Sequence changes in a nanobody designed against a bacterial glyoxalase family protein

The starting design is a 113-residue nanobody modelled against a bacterial protein of the glyoxalase/bleomycin resistance/extradiol dioxygenase family. Its three CDR loops and part of its framework rest on target strands, an adjoining loop and a helix. All structures and outcomes here come from computation, and none has been measured in a laboratory.

Target sequence: MPDRQLFINLPVSSLDRSVKFFKELGFEFVSELTNETAACMSISGSAFAMLVSNSRFSDFTPKIICNARERCEAIIAVSADSKEEVDALYDKAMALGASKVRDPEDHAFMYGRSFNDLDGHVWEVFWMDLPD

Starting design: QVQLQESGGGLVQPGGSLRLSCAASGTPLNYYGAGWYRQAPGKERELVASIGRMDMTKYAESVEGRFTISRDNVKNTLYLQMNSLKPEDTAMYYCRDIIRKSWGQGTQVTVSS

Computed backbone of the complex, before any changes:
């Protein structure tokens, strides 16, 4: 399987607000690929989220941009290195204005928590006890 | 393996123009992030211009309005059109795949009267 790069493009109502939210949550941004209408958020070495203003996002599709506060099409799951990091990320997101999706999933092999970001996009942060 | 080869540099008088090309091979030029950087003697390498998805661009303040980045995805080539060149634009110019963090070997631009 080729080592593919992933770019998830997310429409946001306020780019500055969303960049601040995710920076404070601990995500890094690629400044060379960030301007007044779009910001490139690094999730991993090969996975990225492009946060794009609603007006600029409309240039990419003739479809009406979904209201993510009312409808859910996707859940974006991001791994963490420990259960403690999952809780730290979740608590920080809630303090920054995120909202609860559902109760934590707590299994022997997996721990995960989900939140709605400021535009209603659903994020999951999780840890898995992976075999070495 | 991505290979990046710059061309189009040279000696030019102040006020002149040059067009740099960066041919990519091995893999397609990264649609989400490619750019031009430059390094003058004794200075750090700096971003000059970048281009991403849907031709989203970013320019260094010192070149905005004078330089234009573009690409031809069929030819797998990145371009930098440099107009109204100034002596302070003198540098080695490098092409970069910003996402893969790959560099070309550079092409020299010298602006002097």
């Amino acid at each position: 399987m080729p080592d593919r790069q992933l770019f998830i493009n997310l429409p946001v109502s306020s780019l500055d607000r969303s960049v601040k939210f995710f920076k404070e949550l601990g995500f890094e941004f690629v400044s060379e690929l960030t301007n007044e209408t779009a910001a490139c958020m690094s999730i991993s070495g090969s996975a990225f989220a492009m946060l794009v203003s609603n007006s600029r996002f409309s240039d990419f599709t003739p479809k009406i941009i979904c209201n993510a506060r009312e409808r859910c099409e996707a859940i974006i799951a991001v791994s963490a290195d420990s259960k403690e990091e999952v809780d730290a990320l979740y608590d920080k997101a809630m303090a920054l204005g995120a909202s609860k999706v559902r109760d934590p999933e707590d299994h022997a092999f997996m721990y995960g928590r989900s939140f709605n970001d400021l535009d209603g996009h659903v994020w999951e942060v999780f840890w898995m006890d992976l075999p070495d | 393996q991505v290979q990046l080869q710059e061309s189009g540099g040279g000696l030019v008088q102040p006020g002149g123009s040059l067009r740099l090309s960066c041919a990519a091979s091995g893999t397609p030029l990264n649609y989400y992030g490619a750019g031009w950087y430059r390094q003058a003697p004794g200075k750090e390498r700096e971003l000059v211009a970048s281009i991403g998805r849907m031709d989203m661009t970013k320019y260094a303040e010192s070149v905005e309005g004078r330089f234009t980045i573009s690409r031809d995805n069929v030819k797998n080539t990145l371009y930098l059109q440099m107009n109204s060149l100034k002596p302070e634009d003198t540098a080695m110019y490098y092409c970069r795949d910003i996402i893969r963090k790959s560099w070309g070997q550079g092409t020299q631009v010298t602006v002097s009267s």

Numbering is sequential along each chain, with no antibody scheme applied. Binder Y32 and I99 cover a largely hydrophobic patch around target F7, while CDR2 reaches the helix at target R56 and F60. Binder Y37, L47, S50, K58 and I98 surround E32 in the target loop. Each mutant is built on, and compared with, the best design so far, called the working design.

The first mutant combines Y32Q and I99W. Binder Y32 lies against target F7 and M50 and hydrogen-bonds to N9, while binder I99 sits among target Q5, F7, L33 and F48. The pair is predicted to weaken binding, and no reliable pose emerges. Glutamine may cover the patch poorly, or tryptophan may be too bulky.

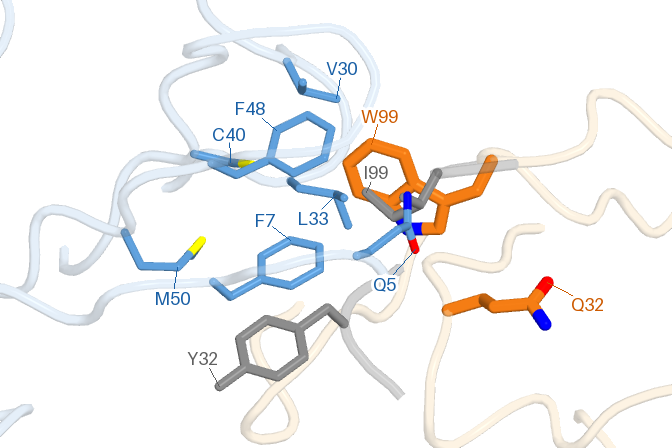
Changes I99W and Y32Q near target F7, L33, F48 and M50, with old side chains in gray, new ones in orange and target residues in blue. Dashes in these pictures mark polar contacts in a single prediction; the description keeps to bonds found in a majority of the models.

In CDR1, N30G replaces a residue that hydrogen-bonds to target Q5, and G33Y replaces one that grazes target L33. Together they are predicted to be harmful. The binder cannot be placed with confidence, so a lost hydrogen bond and crowding by the new ring are only possibilities.

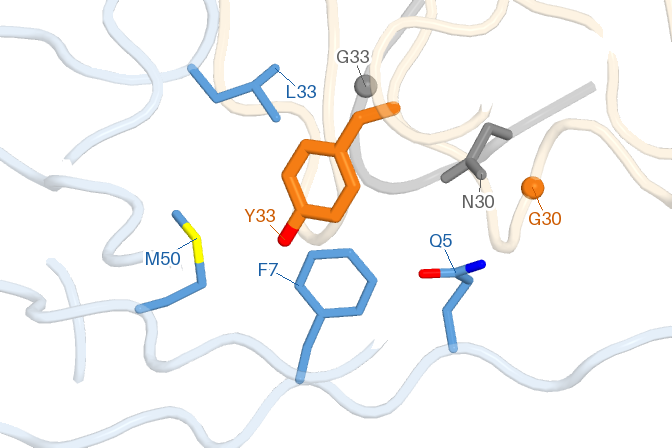
Changes G33Y and N30G with target Q5, F7, L33 and M50.

The next mutant carries R53Y and R100E. Binder R53 hydrogen-bonds to target N9 and leans on F60, whereas binder R100 only brushes target Q5. The changes are predicted to be harmless but bring no gain, and neither is kept. Tyrosine rests against target N9 and glutamate hydrogen-bonds to target Q5, perhaps offsetting the contacts lost.

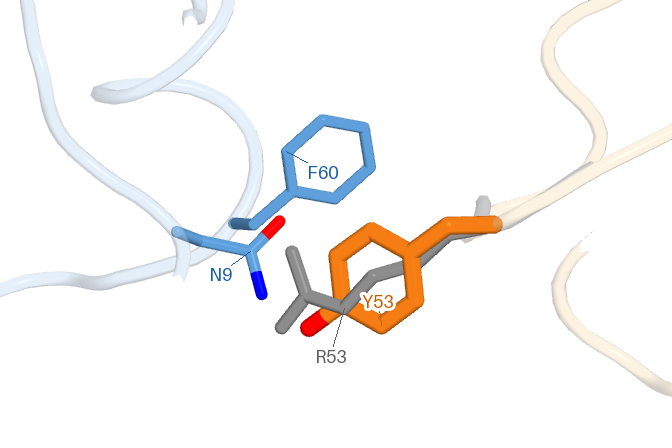
Change R53Y beside target N9 and F60.

R53N alters the same arginine, this time with T57V at a residue in marginal contact with target N35. This mutant is predicted to stabilize the complex and becomes the working design. Binder N53 keeps the bond to target N9 and meets M50, and the backbone of binder V57 bonds to target N35. Binder M54 gains target N9, V52 and F57, although binder Y32 loses its bond to target N9 and its contact with M50. CDR2 appears to settle more closely, but neither change can be credited alone.

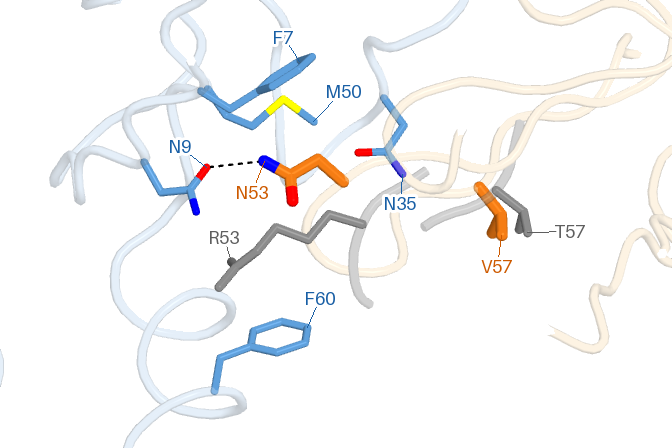
Changes R53N and T57V with target N9, N35, M50 and F60.

N30H and M54F come next. Binder N30 bonds to target Q5, and binder M54 nestles among target N9, V52, F57 and F60, with a backbone bond to R56. Weaker binding is predicted. Histidine retains the bond to target Q5 and adds F7, while phenylalanine keeps the methionine's partners except target F57. Binder D55 also leaves target F60. These small shifts do not clearly explain the result.

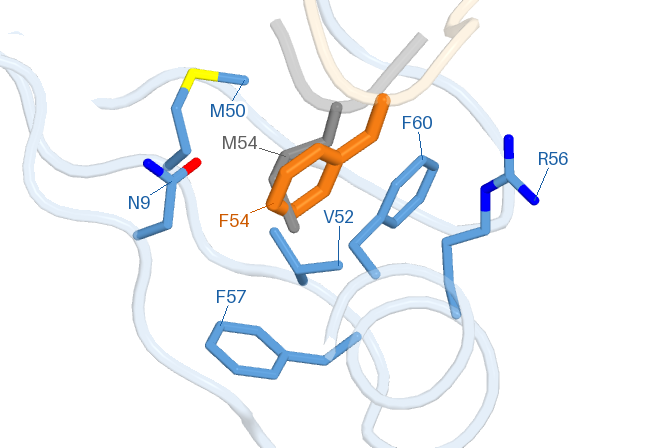
Change M54F among target N9, V52, R56, F57 and F60.

Another mutant pairs M54F, at that same site, with N53R, which replaces the asparagine touching target N9 and M50. The combination is predicted to strengthen binding, and both changes are carried forward. Binder F54 meets target N9, V52 and F60 and keeps the backbone bond. The restored arginine only skims target F60, and binder Y32 recovers its bond to target N9 and its contact with M50. Since phenylalanine makes the same contacts as in the previous mutant, the difference probably lies at binder position 30, position 53 or both.

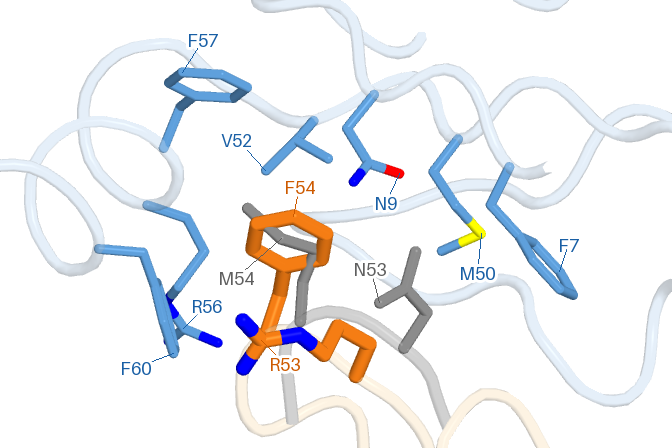
Changes M54F and N53R with target N9, M50, V52 and F60.

N30L and F54L put leucine in place of the asparagine bonded to target Q5 and the ring lying against target N9, V52 and F60. They are predicted to destabilize the complex greatly, leaving no dependable pose. Leucine's side chain cannot hydrogen-bond, and its branched shape may fit poorly beside the helix.

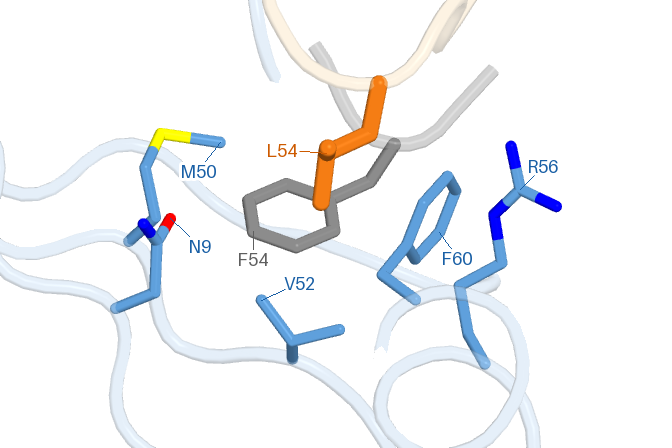
Change F54L near target N9, V52, R56 and F60.

S50K and K58F alter residues that hold the target loop. Binder S50 bonds to the backbone of target E32, while binder K58 bonds to the backbone of target S31 and T34 and lies along E32. A large loss of binding is predicted, with the binder's position uncertain. Lysine may not fit where serine does, and phenylalanine has no side-chain donor to offer the loop.

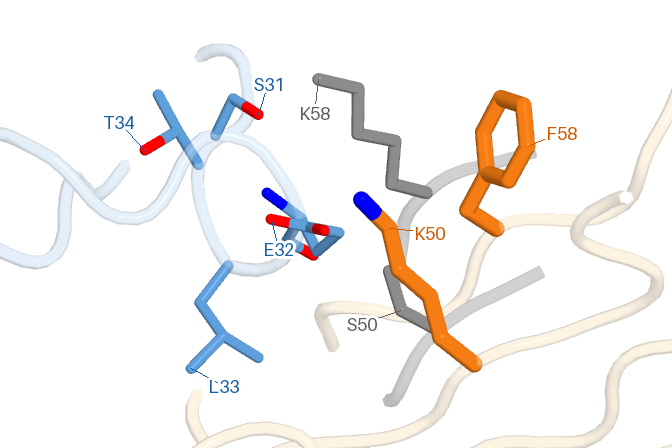
Changes S50K and K58F along target S31, E32, L33 and T34.

Y31D changes a residue with no consistent target contact, and M56L changes one touching target L33 and N35. The pair is predicted to be helpful and joins the working design. Binder L56 sits against target L33 and A38, while binder D31 still has no steady partner. Leucine may suit this small hydrophobic surface, though an indirect effect of the aspartate cannot be excluded.

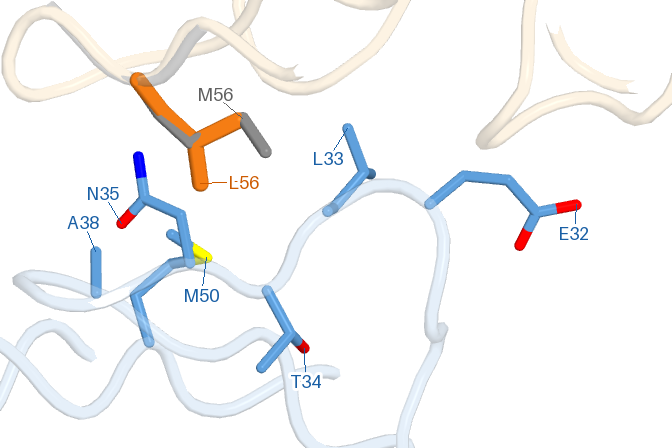
Change M56L with target L33, N35 and A38.

Y32K and S50D replace the ring that engages target F7, N9 and M50 and the serine bonded to the backbone of target E32. The mutant is predicted to be very harmful and has no trustworthy pose. Plausibly, lysine brings an unwelcome charge to the hydrophobic patch, and aspartate repels the target glutamate.

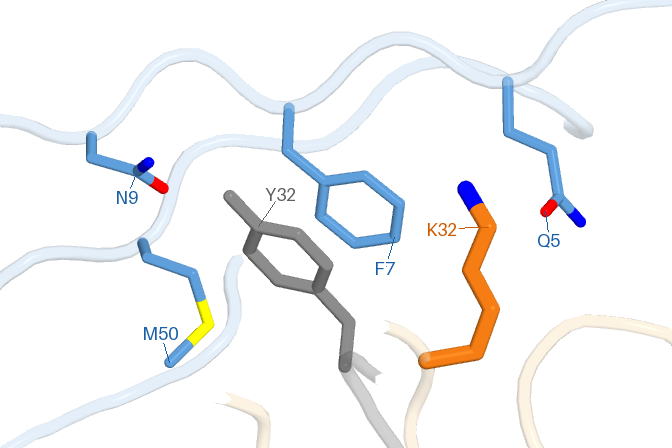
Change Y32K, overlaid on the earlier design's pose, with target Q5, F7, N9 and M50.

F54E is then combined with L56M. In the working design, binder F54 contacts target N9, V52, F57 and F60, and binder L56 contacts target L33 and A38. Binding is predicted to weaken sharply. Glutamate retains only target F60 and the backbone bond to R56, methionine meets target N35 and A38, and binder Y32 loses its packing against target N9. A charge at the mostly nonpolar helix site is a likely cost.

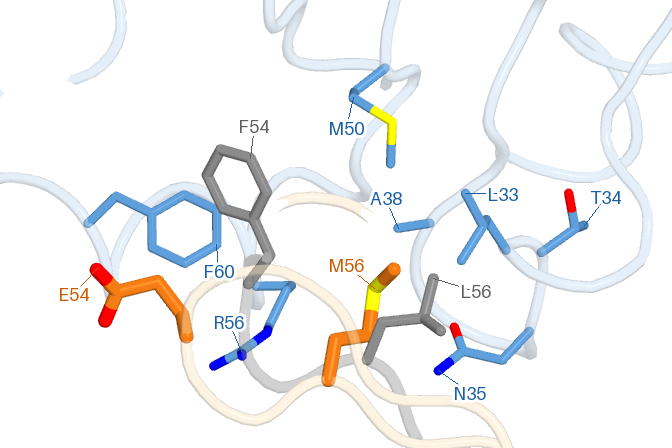
Changes L56M and F54E with target L33, N35, A38, R56 and F60.

F54Q and I99Q replace both the ring beside the target helix and the isoleucine among target Q5, F7, L33 and F48. The prediction is a greatly destabilized complex, without a reliable pose. Polar amides probably substitute poorly for hydrocarbon at one or both sites.

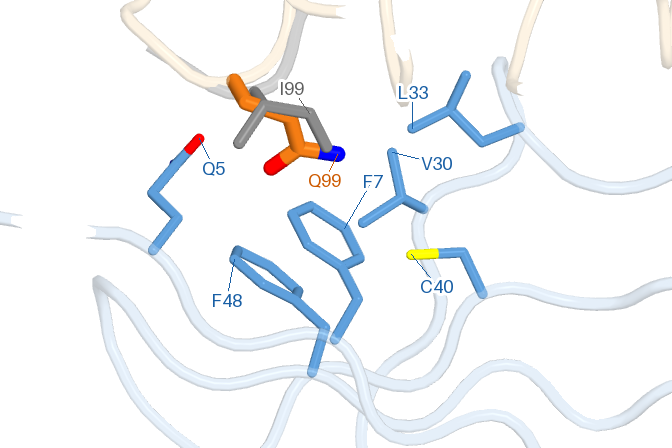
Change I99Q near target Q5, F7, L33 and F48.

In CDR3, R96Y replaces an arginine that forms a salt bridge with target E32, and I99G replaces the same isoleucine. These changes are predicted to be severely harmful. No pose can be trusted, but tyrosine cannot form the salt bridge and glycine would leave the hydrophobic patch uncovered.

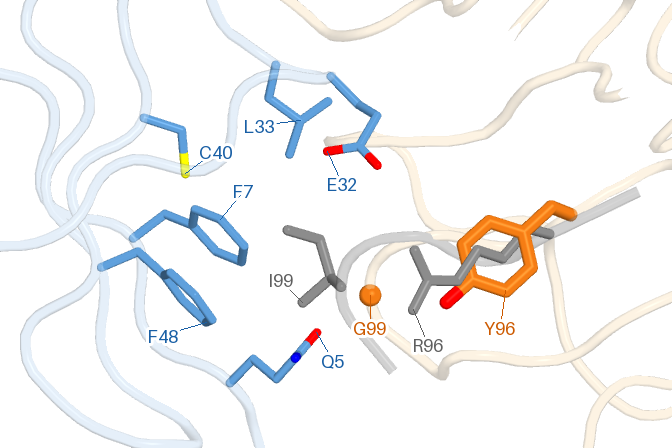
Changes I99G and R96Y with target F7, E32, L33 and F48.

R53F alters an arginine that now has no steady target contact, and L56M alters the leucine on target L33 and A38. The mutant is predicted to weaken binding substantially. The new ring only grazes target N9 and M50, and methionine keeps just target A38. Binder I98 gains target E32, but binder Y32 and F54 lose packing on target N9, and the latter also loses target V52. Tyrosine at 53 and methionine at 56 are tolerated in earlier designs, so the cause may be a shift of CDR2 particular to this combination.

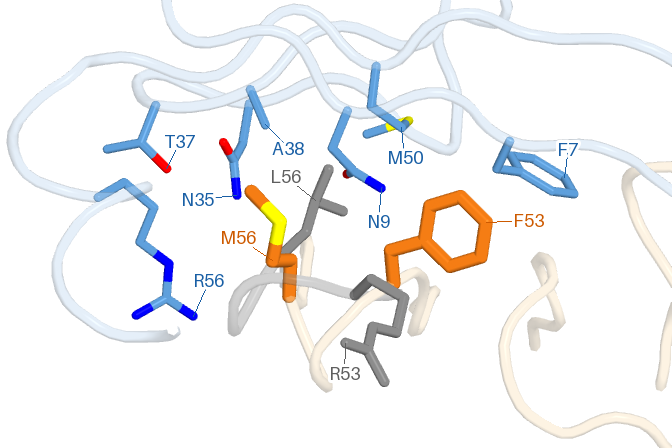
Changes L56M and R53F with target N9, N35, A38 and M50.

Y32L and F54Y change the two rings flanking target N9, the first also lying on target F7 and M50 and the second on target V52, F57 and F60. Strong destabilization is predicted. Leucine reaches only target F7, and tyrosine keeps only target F60 and the backbone bond to R56. Binder K58 loses its bond to target T34, although binder S50 and I98 gain packing on target E32. Leucine may be too short, and the added hydroxyl may be hard to bury.

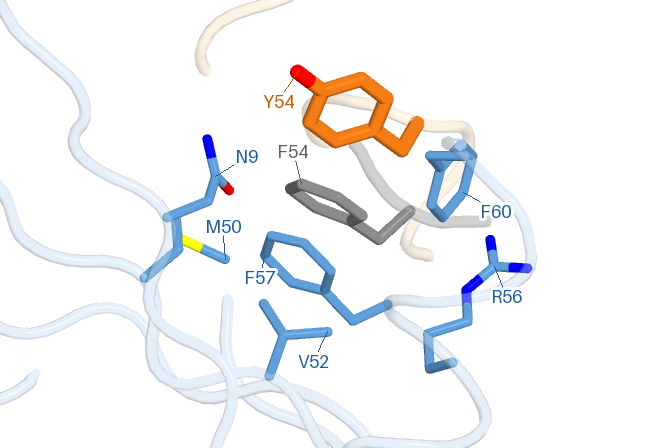
Change F54Y among target N9, V52, R56, F57 and F60.

Y32F removes the hydroxyl from the tyrosine that meets target F7, N9 and M50, while I99F enlarges the residue among target Q5, F7, L33 and F48. The pair is predicted to be harmful. Binder F32 touches only target F7. Binder F99 lies against target F7, L33, C40 and F48, with a backbone bond to Q5, and binder S50 and L56 gain packing on target E32 and N35, respectively. The added contacts may fail to repay the lost bond to target N9, though neither change is tested alone.

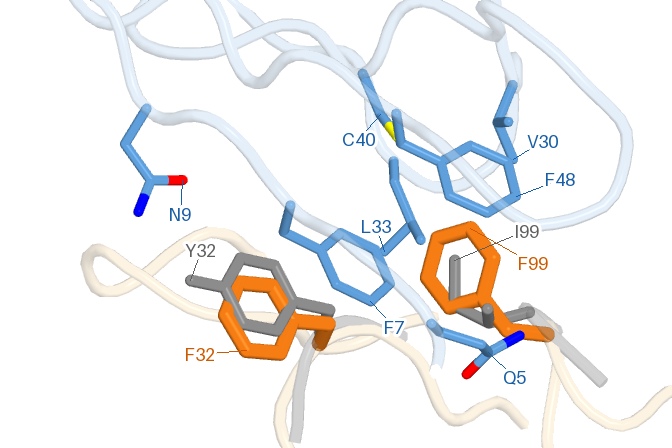
Changes I99F and Y32F with target Q5, F7, N9, L33, C40 and F48.

The best design overall carries Y31D, M54F, M56L and T57V. It is predicted to bind far more strongly than the starting design, with moderate confidence in the modelled interface.

Final design: QVQLQESGGGLVQPGGSLRLSCAASGTPLNDYGAGWYRQAPGKERELVASIGRFDLVKYAESVEGRFTISRDNVKNTLYLQMNSLKPEDTAMYYCRDIIRKSWGQGTQVTVSS

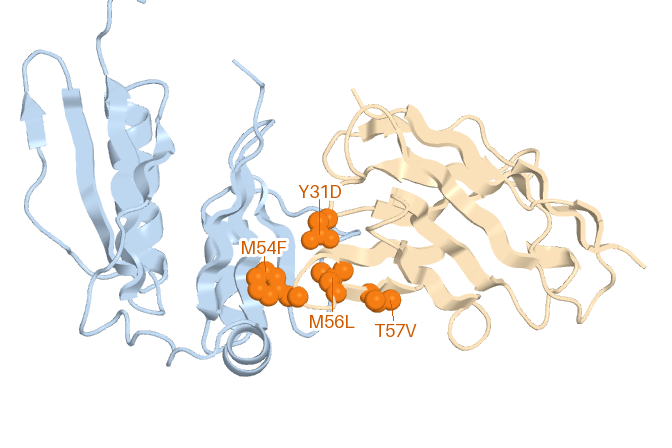
The whole final complex, with the target in pale blue, the binder in pale orange and side chains that differ from the start as orange spheres.

The predictions favor a binder that covers this target's hydrophobic surfaces while satisfying its polar groups. On the binder, that means tyrosine at 32 for target F7, N9 and M50, phenylalanine at 54 for target V52, F57 and F60, and isoleucine at 99 for target F7, L33 and F48. Leucine at 56 and valine at 57 belong to favorable pairs, with arginine retained at 53. The favored polar contacts run from binder N30 to target Q5, and from binder Y37, S50, K58 and R96 to target E32 and the neighboring backbone.

The predictions disfavor mutants that replace binder Y32 or N30, put leucine or a polar side chain at 54, make position 99 aromatic, polar or glycine, or disturb the residues holding target E32. Because all changes come in pairs, these preferences for single positions remain inferences.